# Designing a nanobody against a DUF4160 domain-containing protein

The target is a DUF4160 domain-containing protein from Coriobacteriia.

Target sequence: MPQVFAFGRYLLYFLTGEDAEPIHIHVTVKRPEKNATKFWLLSDGGCRLAHNASDIPPKDLDKLAKAITLNHQRICNAWSETFGPENLHFID

Starting nanobody, numbered sequentially along the chain: DVQLVESGGGVVQPGGSLRLSCVASGYTGSFGSMGWYRQAPGKEREKVAHILISGRARYADSAKGRFTISRDESKNTVYLQMNSLRPEDTAAYYCRARALRGADEYWGQGTLVTVSS

A model of the two together, with the target as the first chain:
């Protein structure tokens, strides 16, 4: 599971085998797992929470959303590297 | 209920300046994006600019170099400074906000900008 970066106690990462989905990133407080909090990356350069399976507190979700937005291009580049540029598309 | 209210529109001569404001009320937290769209009579609505929660801004080609978007997160307020105005900038200008963590988007009712001699 490729790790993209860390933000405080949170790990942000991709799951292998999700190359057909719109670009997104998972967030966990411990080791990467399949059912973790997920953010979609958006075409406007922002992000949108898909679900919060890791039960991350709302204030931390806001901080994570800001961090993902700041790193939007870096995450897109990492997705293209991991899954191929032909698989980079946004849910919106 | 969420309301976006625009202000700052008016009539100005070519080459003039205007500053638009949009204040959001009834929303808990921060928006992921706030921005401005415009629609001239008989034309489709087009994006002018948006600013993300990170502070990063993006502009339509028609706005680059003349317009500046900014945001005051403490007041859920977004501004559009419009300089070097041209007659083709005449339009109704609409504020848009997008939720940080959901799919919801909100629109204001618009403020009219008229650029004429």
């Amino acid at each position: 599971m490729p790790q993209v970066f860390a933000f405080g106690r949170y790990l942000l990462y991709f799951l292998t085998g999700e190359d057909a989905e719109p670009i997104h990133i998972h967030v966990t407080v411990k080791r990467p797992e399949k059912n973790a909090t997920k953010f979609w990356l958006l075409s406007d350069g922002g992000c949108r929470l898909a679900h919060n399976a890791s039960d991350i507190p709302p204030k931390d979700l806001d901080k994570l959303a800001k961090a993902i937005t700041l790193n939007h291009q870096r995450i897109c580049n990492a997705w293209s590297e991991t899954f191929g540029p032909e698989n980079l598309h946004f849910i919106d | 209920d969420v309301q976006l209210v625009e202000s700052g529109g008016g009539v100005v001569q070519p080459g003039g300046s205007l500053r638009l404001s949009c204040v959001a009320s009834g929303y808990t937290g921060s928006f992921g994006s706030m921005g401005w769209y415009r629609q001239a009579p008989g034309k489709e609505r087009e994006k002018v600019a948006h600013i993300l929660i990170s502070g990063r801004a993006r502009y339509a080609d028609s706005a680059k170099g003349r317009f500046t978007i900014s945001r005051d997160e403490s007041k859920n307020t977004v501004y559009l400074q419009m300089n070097s105005l041209r007659p083709e900038d005449t339009a109704a200008y609409y504020c848009r906000a997008r939720a940080l963590r959901g799919a919801d988007e909100y629109w204001g009712q618009g403020t009219l900008v008229t650029v004429s001699s």

All structures and outcomes here come from computation, and none is an experimental measurement.

## Round 1: L52V

Relative to the starting design, L52V is predicted to strengthen the association with the target, and it becomes the reference, the best design so far. In CDR2, leucine lies against target D44, G45, G46 and T69, while valine keeps only G46 and T69. Binder S54 gains hydrogen bonds to target T69 and packing on K66, so the shorter side chain may let the loop settle closer.

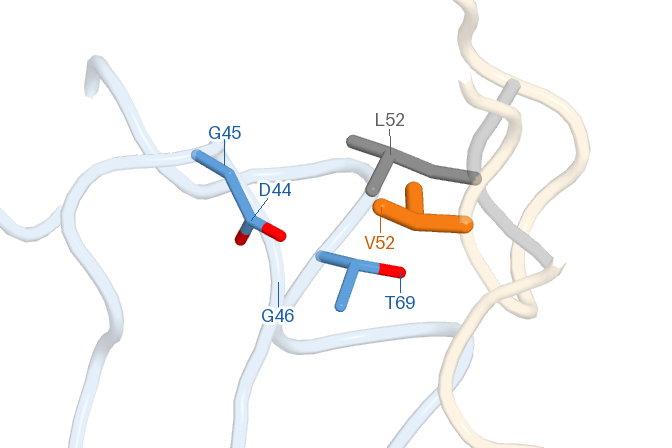
L52V beside target D44, G45, G46 and T69, with the old side chain gray, the new one orange and target residues blue. The close-ups each come from a single predicted structure, whose polar contacts are dashed; the discussion ignores those that don't recur across predictions.

## Round 2: I53M/S54N/L100I

The I53M/S54N/L100I variant may well bind far less tightly than the reference, by prediction, and is dropped. In the reference, binder I53 and S54 rest on the target helix around K66 and T69. L100, in CDR3, touches target C47 and A65 and shares a backbone hydrogen bond with L49. The variant has no reliable pose, so the cause cannot be located.

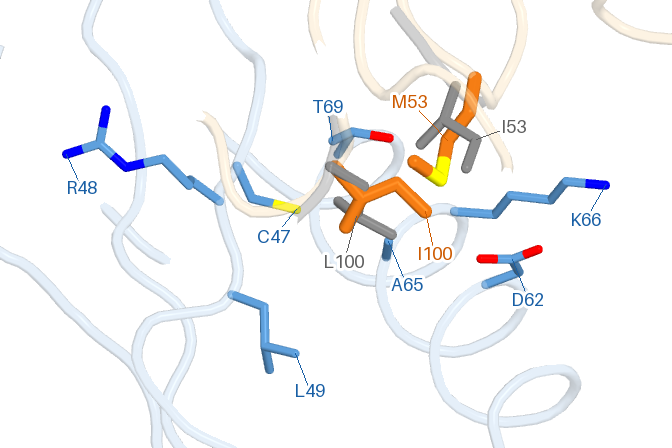
L100I and I53M overlaid on the reference pose, near target C47, L49, A65, K66 and T69.

## Round 3: S54A/R58Q/L100G

Our model estimates that S54A/R58Q/L100G greatly diminishes binding, so the reference stays. Alanine lacks the hydroxyl that binder S54 offers target T69, and glycine removes a hydrophobic side chain altogether. Glutamine replaces a CDR2 arginine that hydrogen-bonds to the backbone of target S43 and D44. Any of these could matter, but the variant cannot be placed with confidence.

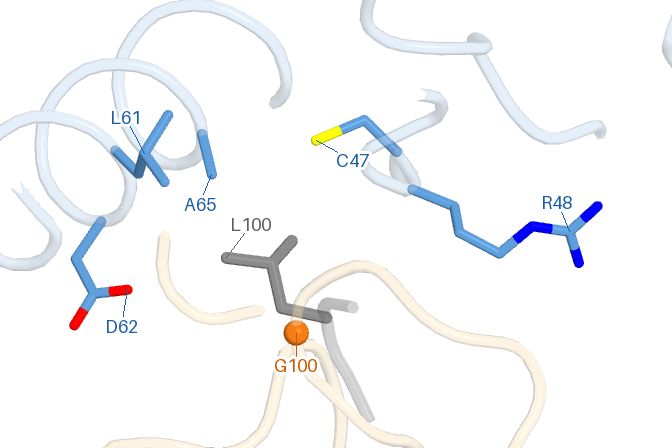
L100G overlaid on the reference pose, near target C47, L61, D62 and A65.

## Round 4: R58K

Relative to the reference, R58K is predicted to weaken the association and is not kept. Lysine still leans on target D44 but loses the hydrogen bonds to the S43 and D44 backbone. Positive charge alone evidently does not reproduce what arginine's broad guanidinium group does in this design.

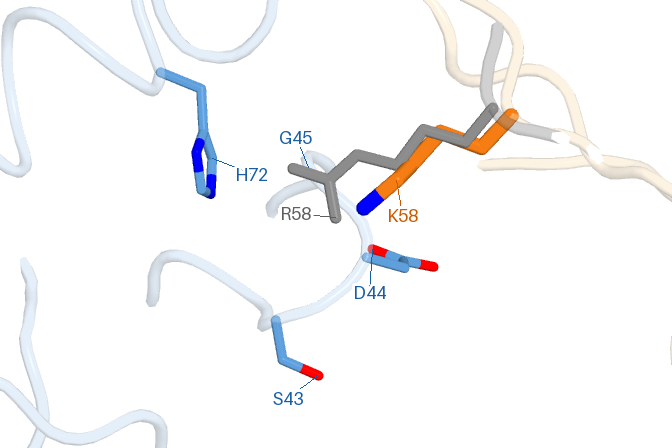
R58K beside target S43, D44, G45 and H72.

## Round 5: R56N

Taken alone, R56N is expected to bind about as tightly as the reference, which stays. This CDR2 arginine touches target L70 and hydrogen-bonds to its backbone, whereas asparagine bonds to the backbone of T69. A smaller, neutral donor appears to serve equally well.

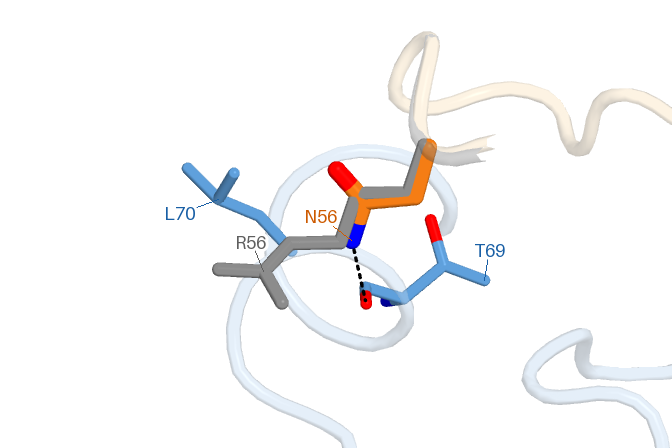
R56N beside target T69 and L70.

## Round 6: G32S/A103P

Our model estimates that G32S/A103P boosts binding, and both mutations enter the reference. In CDR1, glycine has no stable contact, but serine hydrogen-bonds to the backbone of target C47. Position 103, in CDR3, only grazes target R48 before and after.

Nearby, binder S33 gains a hydrogen bond to target D44. Binder R98 gives up its bond to C47, gains a salt bridge with target D92 and comes close to the like-charged R48, while V52 leaves target T69. The new polar contacts may explain the gain, though proline could also help by stiffening its loop.

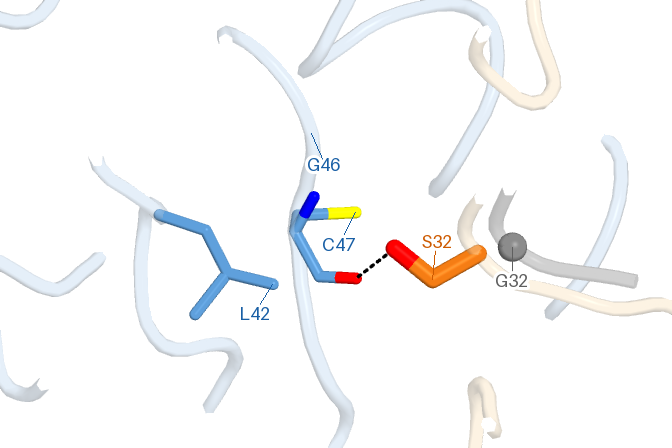
G32S beside target L42, G46 and C47.

## Round 7: R98K/R101L/G102N

Relative to the reference, R98K/R101L/G102N leaves the predicted association about the same and is not adopted. All three lie in CDR3. Lysine keeps the salt bridge with target D44, losing both the bridge to D92 and the close approach to R48, changes that may offset each other. Leucine packs on target L49 as arginine does. Position 102 stays peripheral, and binder P103 now rests on target R48.

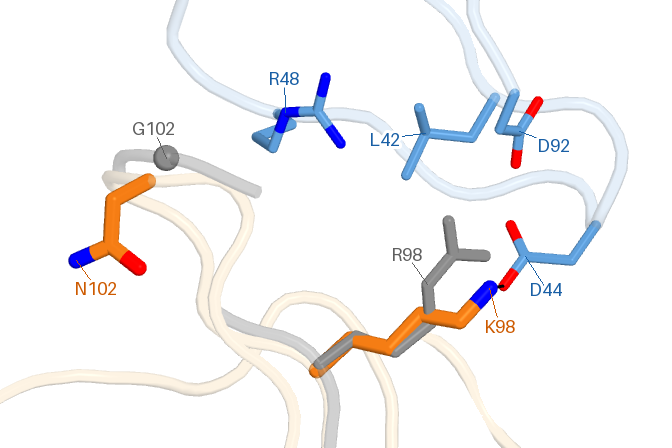
R98K and G102N near target L42, D44, R48 and D92.

## Round 8: S54F/R58N/R101M

The S54F/R58N/R101M variant is predicted to bind far less tightly than the reference and is discarded. The mutations replace binder side chains that meet the target helix at T69, the S43–D44 loop and L49, respectively. No dependable pose emerges. A phenyl ring may crowd the helix where serine fits, but it is not tested alone.

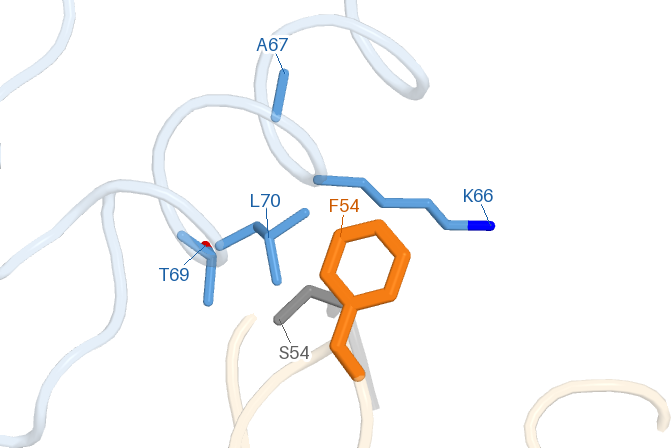
S54F beside target K66, A67, T69 and L70.

## Round 9: A99S

Our model estimates that A99S leaves binding essentially unchanged, so the reference stays. Either residue at this CDR3 position merely brushes target R48, which gives the new hydroxyl little to do. Binder R101 trades packing on target L49 for a salt bridge with D62, with no apparent net benefit.

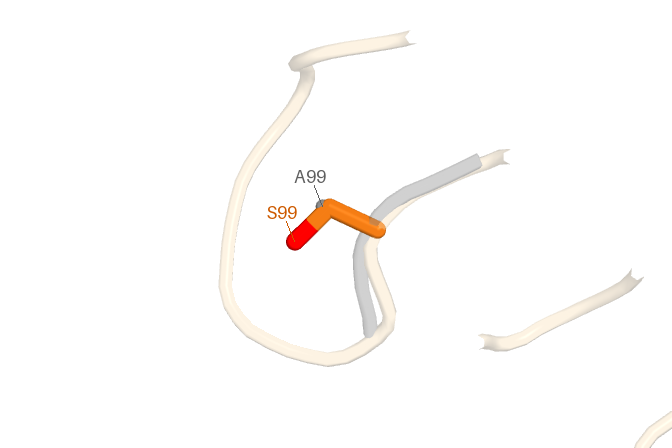
A99S, with no target residue near enough to be drawn.

## Round 10: R56K/L100N/G102A

Relative to the reference, R56K/L100N/G102A is predicted to weaken the association greatly and is dropped. Binder R56 lies against target L70, and G102 has little contact. With no trustworthy pose, we can only infer a cause. Positions 56 and 102 tolerate other changes, so suspicion falls on the polar amide replacing leucine against target C47 and A65.

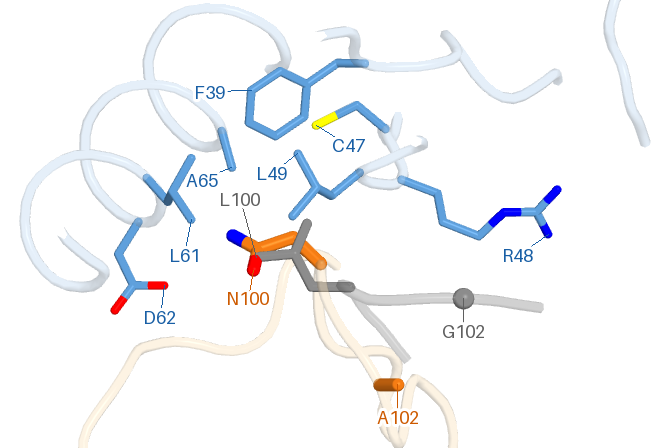
L100N and G102A near target F39, C47, R48, L49 and A65.

## Round 11: S54T

Taken alone, S54T is expected to bind about as tightly as the reference and is not carried forward. Threonine keeps the packing on target K66, T69 and L70 but loses the hydrogen bond to T69. Other contacts reshuffle: binder R56, for example, gains a bond to the target G45 backbone, while R58 loses its bond to S43. The site seems to accept an extra methyl group, and the T69 bond appears replaceable.

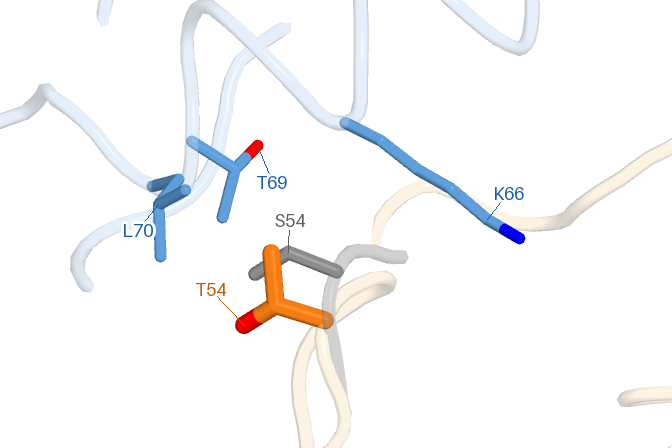
S54T beside target K66, T69 and L70.

## Round 12: S33P/L100A/P103A

Our model estimates that S33P/L100A/P103A sharply diminishes binding, and the reference stays. Proline cannot supply the hydrogen bond from binder S33 to target D44. Alanine at 100 offers less surface to target C47 and A65, and alanine at 103 restores the starting residue near target R48. The pose is too uncertain to separate these effects.

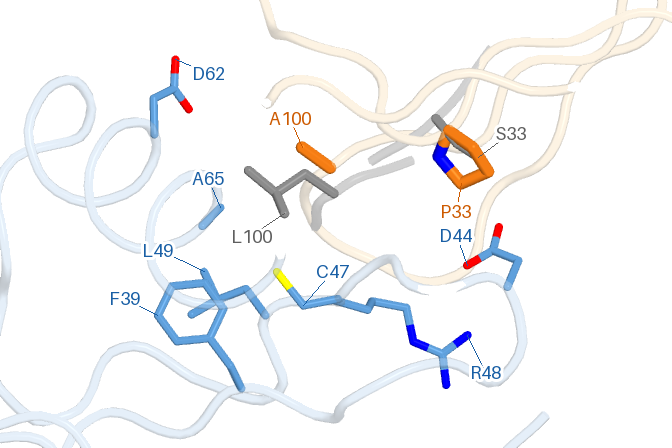
L100A and S33P overlaid on the reference pose, near target D44, C47, L49 and A65.

## Round 13: A99S/R101Y/G102N

Relative to the reference, A99S/R101Y/G102N is predicted to strengthen the association, and all three mutations are carried forward. Where arginine packs on target L49, tyrosine instead hydrogen-bonds to D62. Positions 99 and 102 remain at the fringe, while binder L100 gains packing on target D62 and P103 on R48. A99S and G102N each appear in an earlier neutral variant, which makes tyrosine a plausible contributor, but only the combination is shown to help.

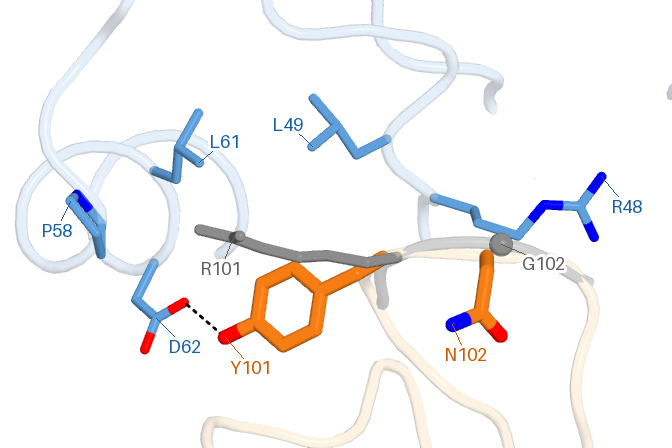
R101Y and G102N near target R48, L49, P58, L61 and D62.

## Round 14: S54Y/L100Y/Y101I

The S54Y/L100Y/Y101I variant may well bind far less tightly than the reference, by prediction, and is set aside. It puts large rings where binder S54 meets target T69 and L70 and where L100 meets C47, D62 and A65. Isoleucine also removes the hydroxyl that bonds to target D62. Crowding is plausible, but there is no reliable pose to confirm it.

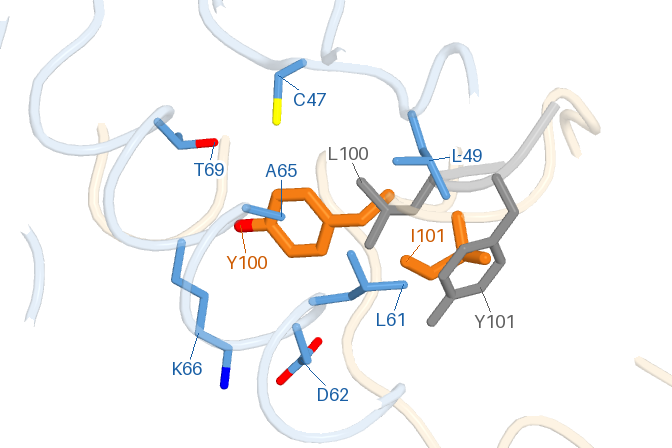
L100Y and Y101I near target C47, L49, D62, A65 and K66.

## Round 15: V52L/R58N/N102S

Our model estimates that V52L/R58N/N102S does not appreciably change binding, so the reference stays. Leucine touches target D44, G45 and T69 in place of G46. Asparagine at 58 loses the backbone bonds to target S43 and D44, position 102 stays marginal, and binder framework residue E73 loses its salt bridge with target K66.

Given rounds 1 and 4, we might expect a penalty. The wider leucine contact may compensate, which suggests that the preferences at 52 and 58 depend on their surroundings.

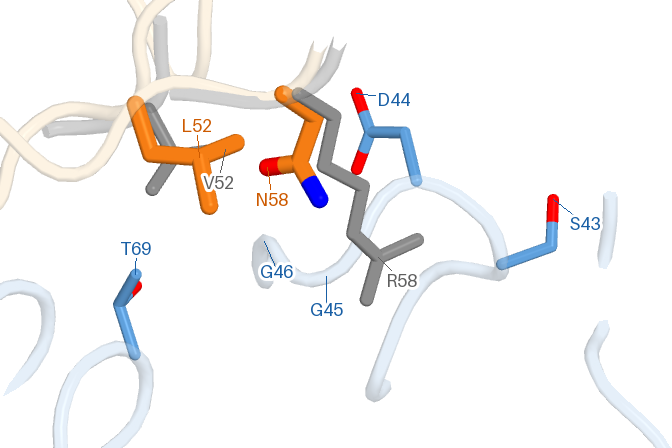
V52L and R58N near target S43, D44, G45, G46 and T69.

## Round 16: S32A/P103R

Relative to the reference, S32A/P103R is predicted to weaken the association and is not kept. Alanine loses the hydrogen bond to the target C47 backbone, and the bond from binder S33 to target D44 disappears too. Arginine replaces proline's packing on target R48 with a nearby like charge. Lost bonds and repulsion could both contribute.

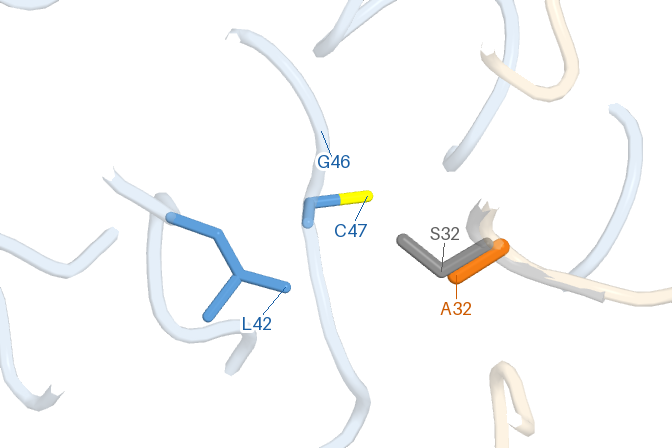
S32A beside target L42, G46 and C47.

## Round 17: I53F

Taken alone, I53F is expected to bind far less tightly than the reference, which stays. Isoleucine sits on target A65, K66 and T69, whereas phenylalanine sits on K66, T69 and L70, and the pose shifts. Despite some new contacts, binder S30 and S32 lose their hydrogen bonds to target D62 and C47. The ring seems too bulky to fit without displacing the nanobody.

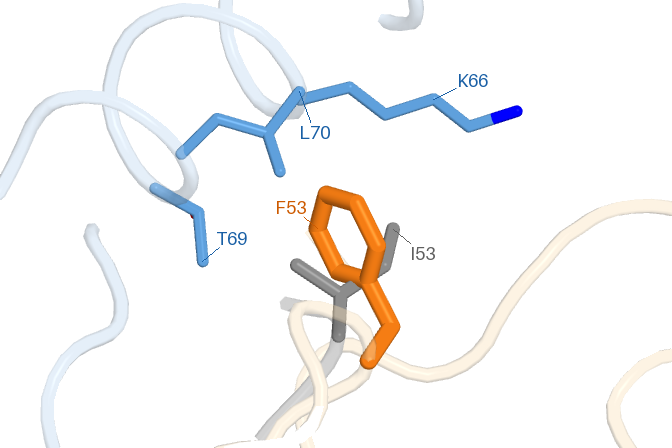
I53F beside target K66, T69 and L70, with the previous binder overlaid on the new pose.

## Round 18: S54P/R58H

Our model estimates that S54P/R58H greatly diminishes binding, and it is discarded. Proline still touches the target helix but loses the hydrogen bond to T69, while histidine scarcely reaches target D44. Binder I53 also loses packing on target A65 and K66, and R56 on L70. Other variants tolerate losing the bonds at 54 or 58, so this wider loosening of CDR2, perhaps from proline's backbone constraint, may matter more.

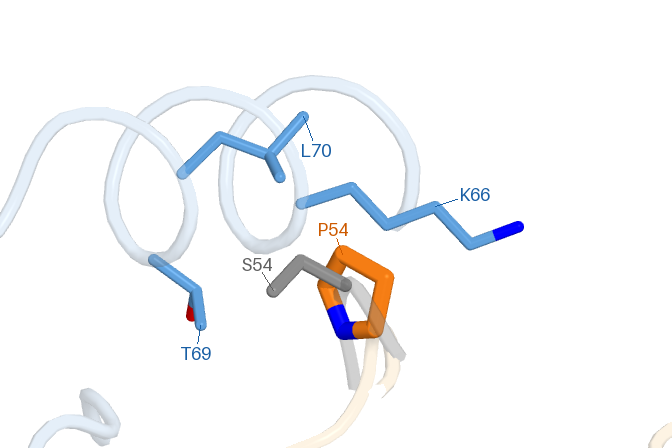
S54P beside target K66, T69 and L70.

## What the predictions favor

The best design comes from round 13 and carries G32S/L52V/A99S/R101Y/G102N/A103P. It is predicted to bind far better than the starting nanobody, with a confidently modelled interface.

Final sequence: DVQLVESGGGVVQPGGSLRLSCVASGYTGSFSSMGWYRQAPGKEREKVAHIVISGRARYADSAKGRFTISRDESKNTVYLQMNSLRPEDTAAYYCRARSLYNPDEYWGQGTLVTVSS

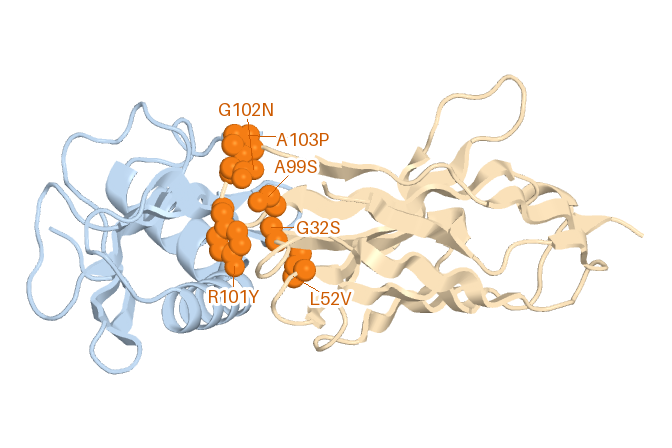
The whole final complex, with the target pale blue, the binder pale orange and side chains that differ from the start as orange spheres.

Along target residues S43 to L49, the predictions favor polar partners. Binder S32, H50 and R58 hydrogen-bond to the target backbone, S33 bonds to D44, and a positive residue at 98 pairs with D44. Arginine is preferred to lysine at 58, and compact valine suits 52, though both choices may depend on context.

Against the target helix from D62 to L70, they favor modest side chains: isoleucine at binder 53, serine or threonine at 54, and leucine at 100. Every variant replacing L100 fares far worse, although each also carries other mutations. Binder S30 and Y101 supply hydrogen bonds to target D62, while positions 56, 99 and 102 allow some variation.

The clearest thing to avoid is phenylalanine at 53. Combined mutations also caution against aromatic rings or proline at 54, removing the hydroxyls at 32 and 33, and placing a positive charge at 103 beside target R48.